# Mutational analysis of a nanobody designed against plasmid maintenance system killer protein

The target was the plasmid maintenance system killer protein from Actinomycetes.

Target sequence: MEAGMLLIYDNEGLRRLAVDAAFRPIEWEPDLVRSYRQKLQSLFAARDREDLRQVASLDLRAENGRDGTRCSIRLVNGSRLLLTFDDSKTDQVTVVAIVGSSMREAAS

Starting nanobody, numbered sequentially: EVQLVESGGGLVQAGGSLRLSCAASGFTFSSYAMGWYRQAPGKQRVVVASILSRGFTFYPDSVKGRFTISRDNAKNTVYLQMNSLKPEDTAVYYCAKLEIGFGLTPAHWGQGTQVTVSS

Predicted starting complex, target first:
């Protein structure tokens, strides 16, 4: 009676990026897309948030100090994937958004 | 028509504080993520804070712990509280309405407000 985490996506674009290998949105760097997909596999393989804390490469962080359910994990180039956990459903995680994107000091 | 109007910029000594405001109109403010960006001379605009419609906030490491984004949906206003300011925080600060596609993407910008931090 064991299963990996159920991933819930807050929008269709995030889900499509995860499940449709042919979907290559122009506005995202290929390395970012690859990192996103790799990190989702780590989420899927984990049983719960405690398992995720043990994966150093994820760098799971709390993003607000109030209830601890709003977290992020590392992507490439300073980008992060925002996640929400539900304490009543410990095998479920919501994929919320990619933030801190590659809109850094690059030209125009 | 989307309008974003920043205010609260100015000249401040290093170590000081400023609070920026962004008055929004022309869209259902409570349904959209908002962000603060800054642009130093000769550099690209970069994010310094984001807030999703449900209150989830994000900050890059360069400002985390010093800057706080907040929103007041009743007043259609987003704020940036900037503490412990450093000369490297000198920039034009822009409010942005963000659209959620695969990530948070700026779709509309304000005109900007200058923040200058003297040493």
């Amino acid at each position: 009676m064991e299963a990996g985490m159920l991933l819930i996506y807050d929008n269709e674009g995030l889900r499509r990026l995860a499940v449709d290998a042919a979907f290559r949105p122009i506005e995202w760097e290929p390395d970012l897309v690859r990192s996103y997909r790799q990190k989702l596999q780590s989420l899927f393989a984990a049983r719960d948030r405690e398992d995720l804390r043990q994966v150093a490469s994820l760098d799971l962080r709390a993003e607000n100090g109030r209830d601890g359910t709003r977290c992020s994990i590392r992507l490439v180039n300073g980008s992060r994937l925002l996640l929400t956990f539900d304490d009543s459903k410990t095998d479920q995680v919501t994929v919320v958004a990619i933030v801190g994107s590659s809109m850094r000091e690059a030209a125009s | 028509e989307v309008q974003l109007v920043e205010s609260g910029g100015g000249l401040v000594q290093a170590g000081g504080s400023l609070r920026l405001s962004c008055a929004a109109s022309g869209f259902t403010f409570s349904s959209y993520a908002m962000g603060w960006y800054r642009q130093a001379p000769g550099k690209q605009r970069v994010v310094v804070a984001s807030i999703l419609s449900r209150g989830f906030t994000f900050y890059p490491d360069s400002v985390k712990g010093r800057f706080t984004i907040s929103r007041d949906n009743a007043k259609n206003t987003v704020y940036l509280q900037m503490n412990s300011l450093k000369p490297e925080d000198t920039a034009v600060y822009y409010c942005a309405k963000l659209e959620i596609g695969f990530g948070l993407t700026p779709a509309h910008w304000g005109q900007g407000t200058q923040v200058t931090v003297s040493s």

All structures and outcomes described here were predicted computationally, and none came from experiment.

## 1. Leu104→Ile

The starting design served as the first reference. In its CDR3, Leu104 lay against target Val99 and shared a main-chain hydrogen bond with target Ile98. Given Leu104→Ile, binding was expected to diminish, and the mutation was dropped. No reliable complex emerged, possibly because branching next to the backbone disturbed that pairing.

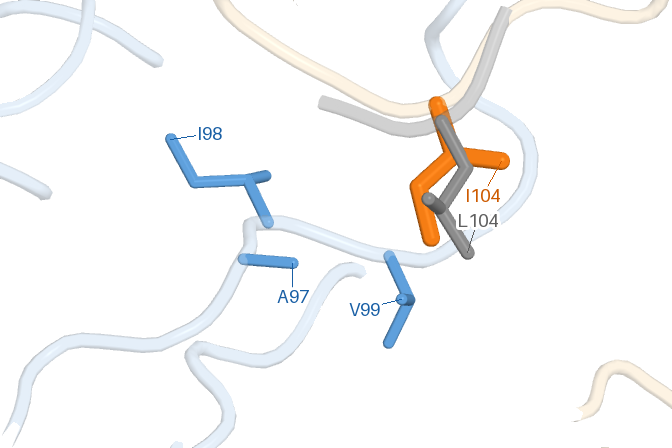
Leu104→Ile, with the old side chain in gray, the new in orange, and target Ala97, Ile98 and Val99 in blue. Throughout, dashed lines are the polar contacts of just the one model drawn; the description keeps to bonds found in a majority of the models.

## 2. Gly55→Gln and Phe102→Leu

Gly55 in CDR2 made a backbone hydrogen bond to target Arg70, while Phe102 in CDR3 contacted target Gly13, Phe23, Pro25, Glu27 and Trp28. When both mutations were introduced into the reference, predicted binding declined, and neither was kept. The variant could not be placed confidently, and the two effects could not be separated.

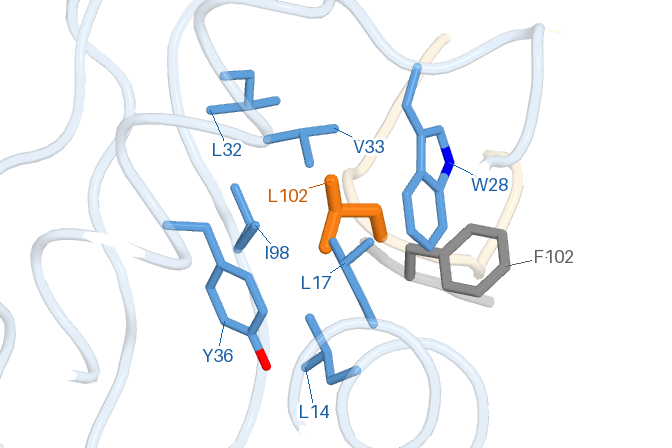
Phe102→Leu among target Leu14, Leu17, Trp28, Tyr36 and Ile98.

## 3. Leu52→Met and Gly101→Ser

Leu52 in CDR2 grazed target Leu82 and Val96, and Gly101 in CDR3 formed a backbone hydrogen bond to target Asn11. With methionine and serine there, the modelled binder appeared to bind less tightly, so the reference stood. Its pose was uncertain, leaving no contacts to explain the loss.

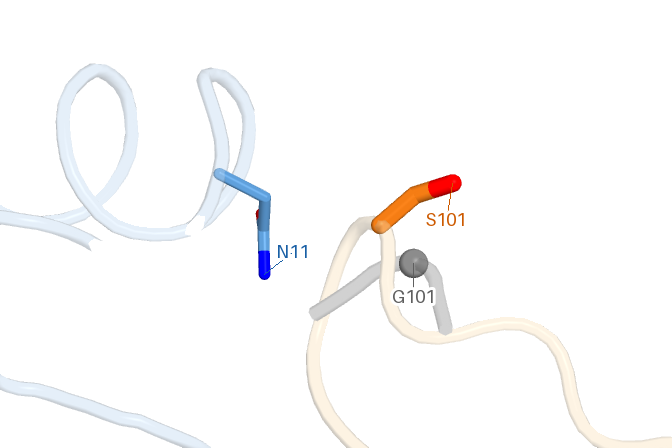
Gly101→Ser beside target Asn11.

## 4. Phe56→Glu

The ring of CDR2 Phe56 rested on target Glu63, Arg70 and Leu82. Compared with the reference, the glutamate variant was predicted to bind more weakly and was discarded. It had no dependable pose, but a carboxylate would plausibly be unwelcome between the target's nonpolar Leu82 and acidic Glu63.

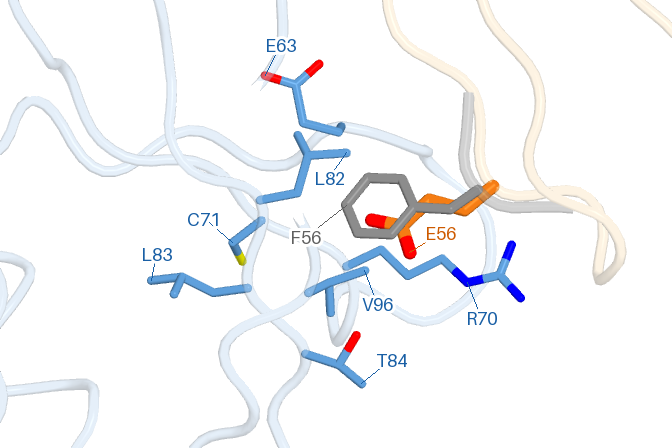
Phe56→Glu laid onto the reference pose, with target Glu63, Arg70 and Leu82.

## 5. Phe56→Val and Gly101→Thr

These mutations replaced the binder's ring against target Glu63, Arg70 and Leu82, and its glycine bonded to target Asn11. Carrying both, the binder was expected to engage the target less readily, and neither was retained. No convincing complex was obtained. Lost aromatic packing or crowding by threonine could each have contributed.

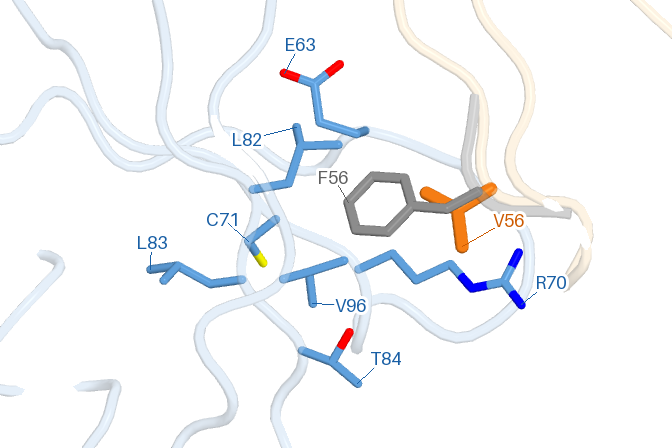
Phe56→Val superposed on the reference pose, near target Glu63, Arg70 and Leu82.

## 6. Phe102→Gly

This mutation removed the binder side chain that met target Gly13, Phe23, Pro25, Glu27 and Trp28. Given glycine, the prediction was for diminished binding, and the reference stayed. The bound geometry was unresolved, though glycine probably left a largely hydrophobic patch uncovered and made CDR3 more flexible.

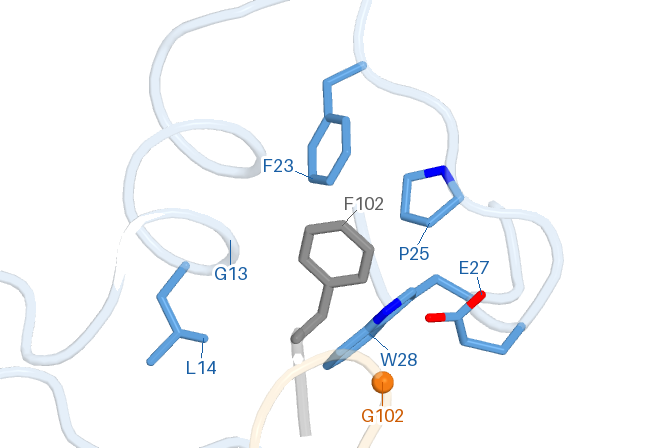
Phe102→Gly facing target Gly13, Phe23, Pro25 and Trp28.

## 7. Arg54→Asp

Arg54 in CDR2 formed a salt bridge with target Asp10 and a backbone hydrogen bond to target Arg70. When aspartate was introduced, computed binding declined, and the mutation was set aside. No trustworthy pose resulted. Beyond removing the salt bridge, the charge reversal may have created repulsion with target Asp10.

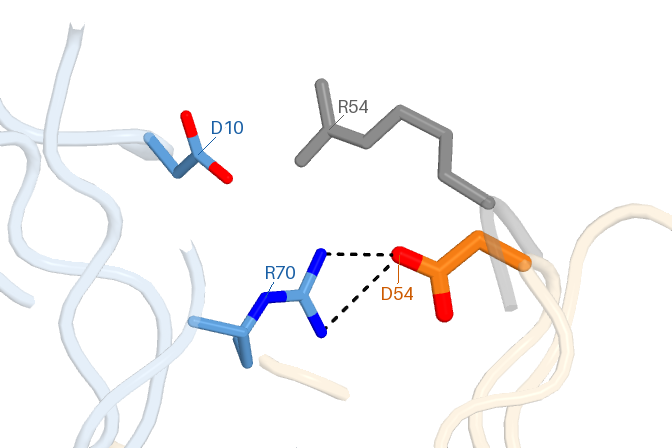
Arg54→Asp with target Asp10 and Arg70.

## 8. Phe56→Leu

Here an aliphatic side chain replaced the binder's ring on target Glu63, Arg70 and Leu82. With leucine, the binder was predicted to hold the target less tightly and was not taken further. Its placement was uncertain, but the outcome suggested that hydrophobicity alone was insufficient at this position.

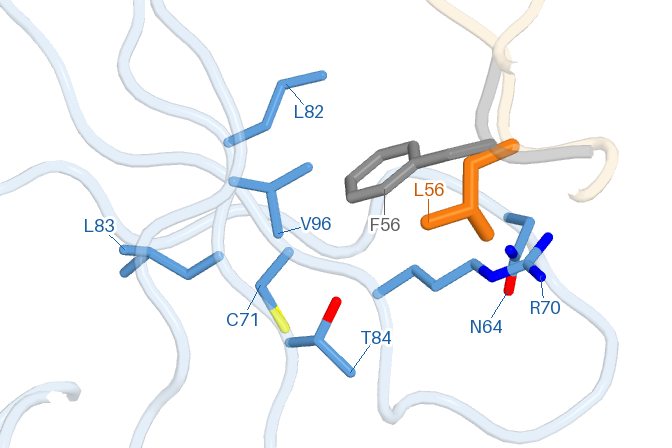
Phe56→Leu overlaid on the reference pose, with target Asn64, Arg70 and Leu82.

## 9. Phe56→Ile

Isoleucine presented a β-branched shape to the same target residues, Glu63, Arg70 and Leu82. Against the reference, this variant bound more weakly in the prediction, so phenylalanine remained. Again no reliable pose was found. The site seemed to need the breadth or flat face of a ring.

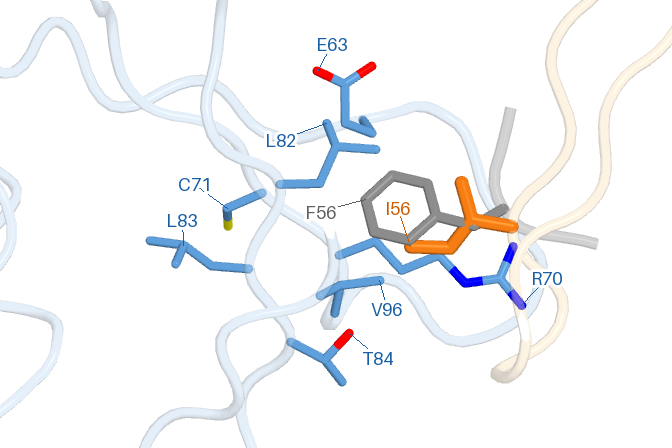
Phe56→Ile near target Glu63, Arg70, Leu82 and Val96.

## 10. Gly55→Asp and Phe58→Gln

Within CDR2, Gly55 bonded through its backbone to target Arg70, and Phe58 covered target Arg80, Leu82 and Val99. Bearing both mutations, the binder was computed to bind less readily, and the pair was dropped. The complex was poorly defined. Either a side chain at position 55 or lost nonpolar surface at 58 might have been responsible.

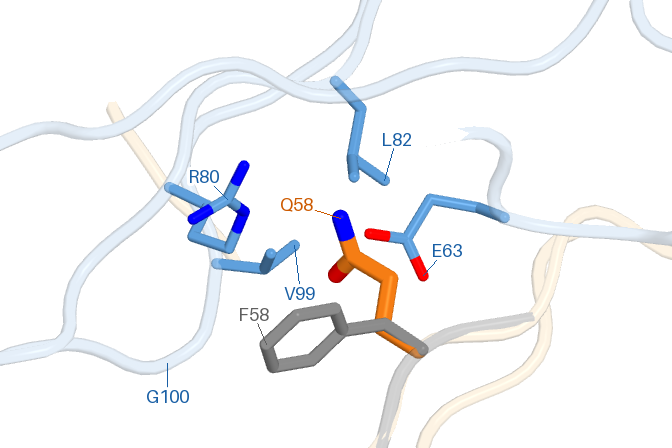
Phe58→Gln laid onto the reference pose, with target Arg80, Leu82 and Val99.

## 11. Leu52→Ile and Gly55→Thr

Binder Leu52 made only glancing contact with target Leu82 and Val96, whereas binder Gly55 hydrogen-bonded to target Arg70. Given β-branched residues at both positions, binding was expected to be diminished, and the reference was kept. Without a credible pose, the cause remained open.

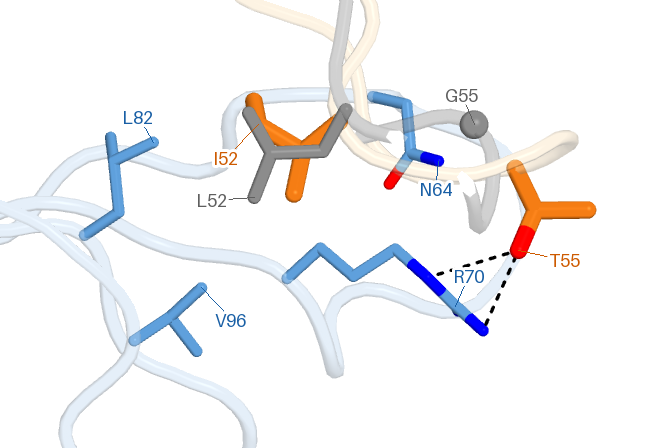
Leu52→Ile and Gly55→Thr with target Asn64, Arg70, Leu82 and Val96.

## 12. Ile100→Met

Ile100 in CDR3 only brushed target Asn11. When methionine was introduced, predicted binding held roughly steady, and the mutation was not adopted. Met100 reached target Ala97 and binder Leu52 settled against target Leu82, but binder Pro106 lost contact with target Met103. These changes may have offset one another.

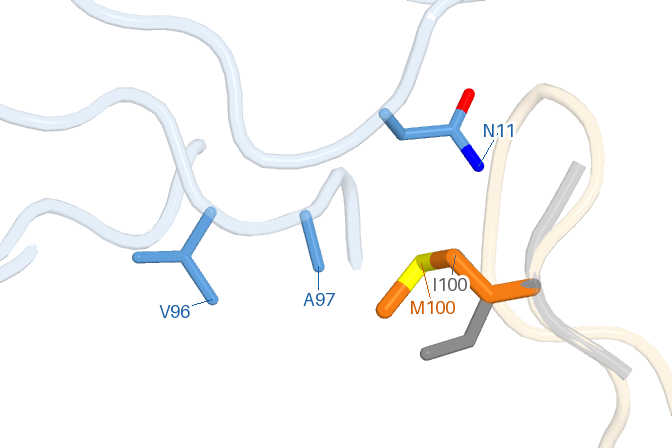
Ile100→Met beside target Asn11, Val96 and Ala97.

## 13. Phe56→Asp and Gly103→Ala

Binder Phe56 lay on target Glu63, Arg70 and Leu82, and CDR3 Gly103 skimmed target Trp28 and Ile98. With both replaced, the modelled binder appeared to bind less tightly and was discarded. It could not be positioned reliably. As with glutamate, trading the ring for an acid could account for the decline, leaving the alanine's effect unknown.

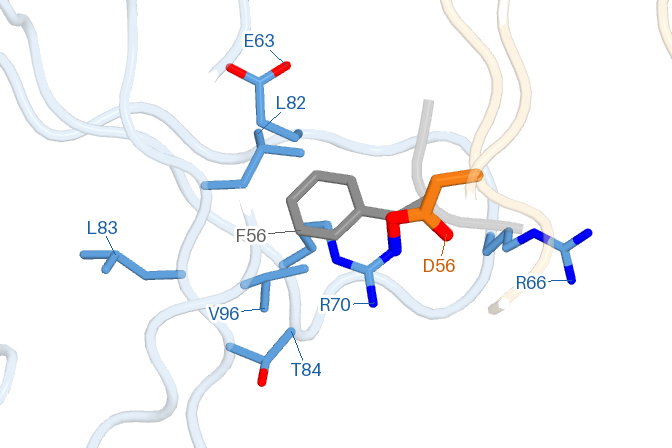
Phe56→Asp among target Glu63, Arg66, Arg70 and Leu82.

## 14. Gly55→Ser

Binder Gly55, with its backbone bond to target Arg70, was here mutated alone. Relative to the reference, the serine variant was a weaker predicted binder, so glycine stayed. No well-defined complex resulted. Since every variant with a side chain here fared worse, the loop may have required glycine's small size or backbone freedom.

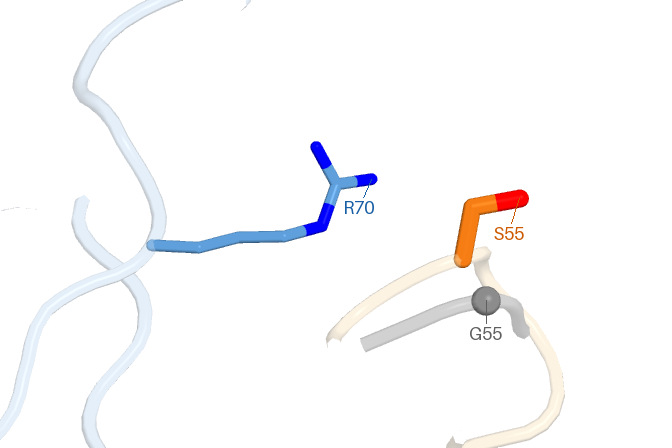
Gly55→Ser next to target Arg70.

## 15. Phe102→Val and Thr105→Leu

In CDR3, Phe102 touched target Gly13, Phe23, Pro25, Glu27 and Trp28, while Thr105 had no consistent target contact. Carrying both mutations, the binder was predicted to bind more readily and became the reference.

Val102 kept the ring's partners except Glu27 and added target Leu17, while Leu105 lay against target Glu27, Trp28 and Met103. The two aliphatic side chains probably covered the surface around target Trp28 more fully than the single ring had. Neither mutation was tested alone, so the gain belonged to the pair.

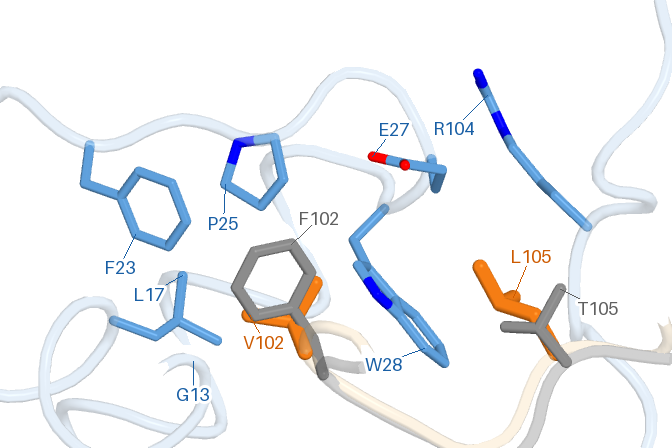
Phe102→Val and Thr105→Leu with target Leu17, Phe23, Glu27 and Trp28.

## 16. Phe58→Trp

Binder Phe58 sat against target Arg80, Leu82 and Val99. Given tryptophan, binding was expected to improve, and this variant became the reference. Trp58 preserved those contacts and extended to target Glu63 and Gly100. The larger indole likely filled more of the surface while maintaining the aromatic packing.

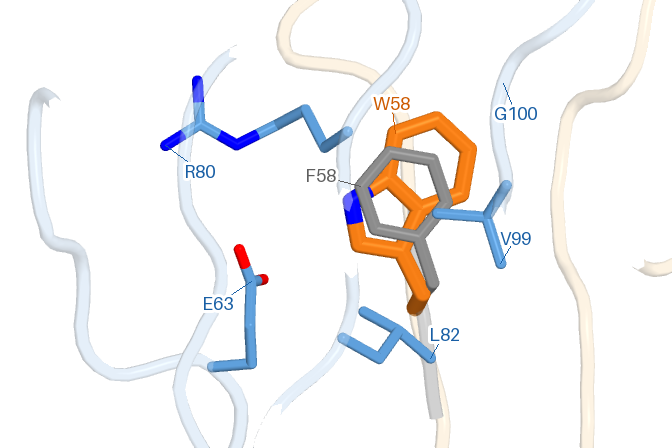
Phe58→Trp against target Glu63, Arg80, Leu82, Val99 and Gly100.

## 17. Trp58→Phe and Gly101→Ser

Binder Trp58 spanned target Glu63, Arg80, Leu82, Val99 and Gly100, and binder Gly101 bonded to target Asn11. When these mutations entered the reference, predicted binding declined, and neither was kept.

Phe58 fell short of target Gly100, and Ser101 lacked the hydrogen bond, merely grazing target Asn11, Gly13, Leu14 and Trp28. Elsewhere in the binder, Ile100 left target Asn11, Val102 exchanged target Phe23 for Ile98, and Leu105 gained target Arg104. Undoing the tryptophan probably contributed, and the loosened hold on Asn11 may have added to the cost.

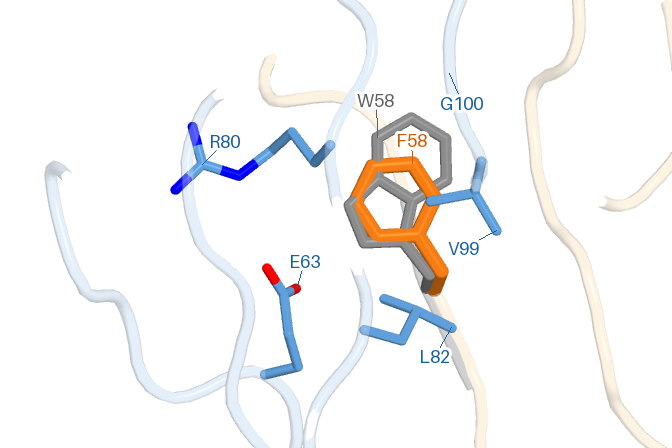
Trp58→Phe with target Glu63, Arg80, Leu82, Val99 and Gly100.

## 18. Trp58→Phe and Val102→Gly

The same reversion at binder position 58 was paired with removal of the valine that contacted target Gly13, Leu17, Phe23, Pro25 and Trp28. With both mutations, the binder was computed to bind less tightly, and the reference stood.

Phe58 again missed target Gly100. Gly102 lost the packing but made a backbone hydrogen bond to target Asn11, while binder Ile100 and Gly101 lost their interactions with that residue. Binder Val47 newly touched target Ser101. Reduced nonpolar contact at both mutated sites was a plausible cause.

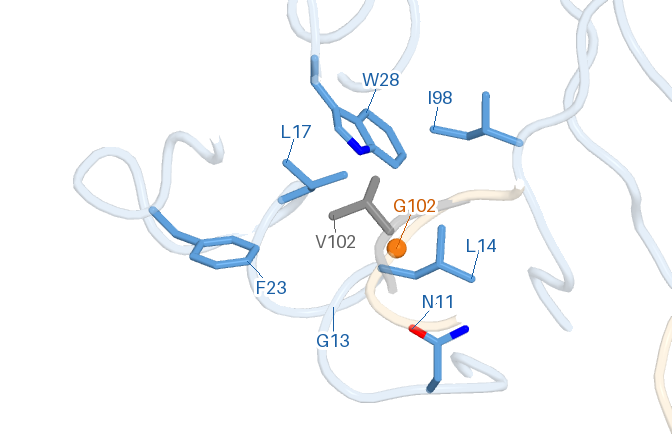
Val102→Gly near target Asn11, Gly13, Leu17, Phe23 and Trp28.

## 19. Arg54→Ser and Ile100→Ser

Binder Arg54 held its salt bridge to target Asp10 and backbone bond to target Arg70, and binder Ile100 now rested on target Asn11. Bearing two serines, the binder was predicted to bind more readily and became the reference.

Ser54 kept the bond to Arg70 without the salt bridge, and Ser100 replaced packing with a backbone hydrogen bond to Asn11. A small polar residue may have suited the asparagine's surroundings better, although neither mutation was isolated. In this combination the salt bridge was dispensable.

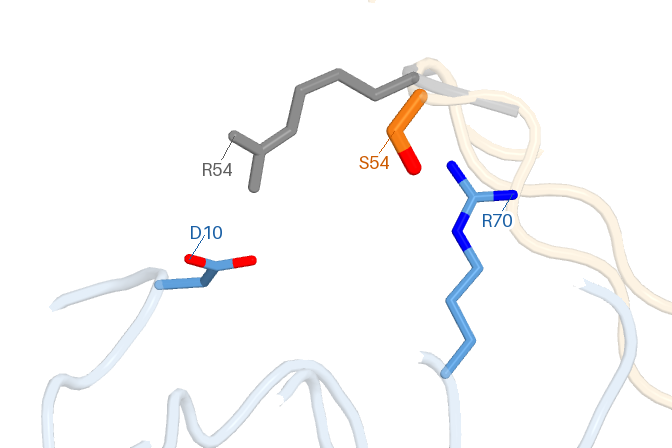
Arg54→Ser with target Asp10 and Arg70.

## The final design and the target's preferences

The best design came from round 19 and carried Arg54→Ser, Phe58→Trp, Ile100→Ser, Phe102→Val and Thr105→Leu. Its predicted binding was far better than that of the starting nanobody, and its interface was modelled with confidence.

Final sequence: EVQLVESGGGLVQAGGSLRLSCAASGFTFSSYAMGWYRQAPGKQRVVVASILSSGFTWYPDSVKGRFTISRDNAKNTVYLQMNSLKPEDTAVYYCAKLESGVGLLPAHWGQGTQVTVSS

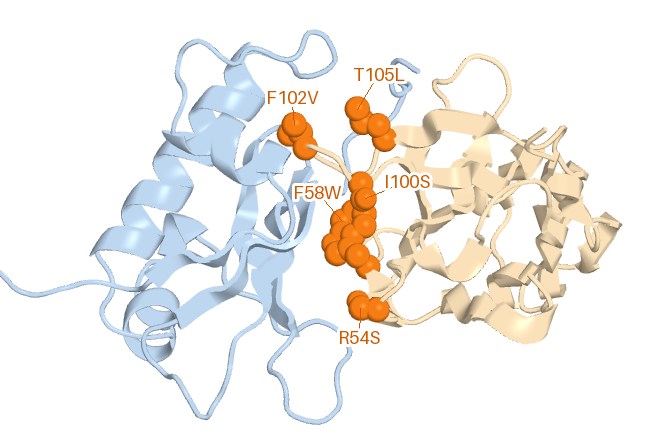
The final complex, with the target in pale blue, the binder in pale orange and side chains that differ from the start as orange spheres.

In CDR2, the predictions favored two aromatic residues around target Leu82: phenylalanine at binder position 56 and tryptophan at 58. They also favored glycine at 55, and accepted serine at 54 with its backbone bond to target Arg70. Framework Asp61 and Lys64 formed salt bridges with target Arg61 and Glu63, respectively, but were never varied.

In CDR3, the predictions favored valine at 102 together with leucine at 105 around target Trp28, and leucine at 104, whose main chain paired with target Ile98. Serine at 100, tested only alongside Ser54, and glycine at 101 supplied backbone hydrogen bonds to target Asn11.

The binder changes to avoid, on these predictions, were aliphatic or acidic residues at 56, a side chain at 55, aspartate at 54, glycine at 102 and isoleucine at 104. Glutamine at 58 and side chains at 101 also appeared only in weaker predicted binders, though always in company with another mutation.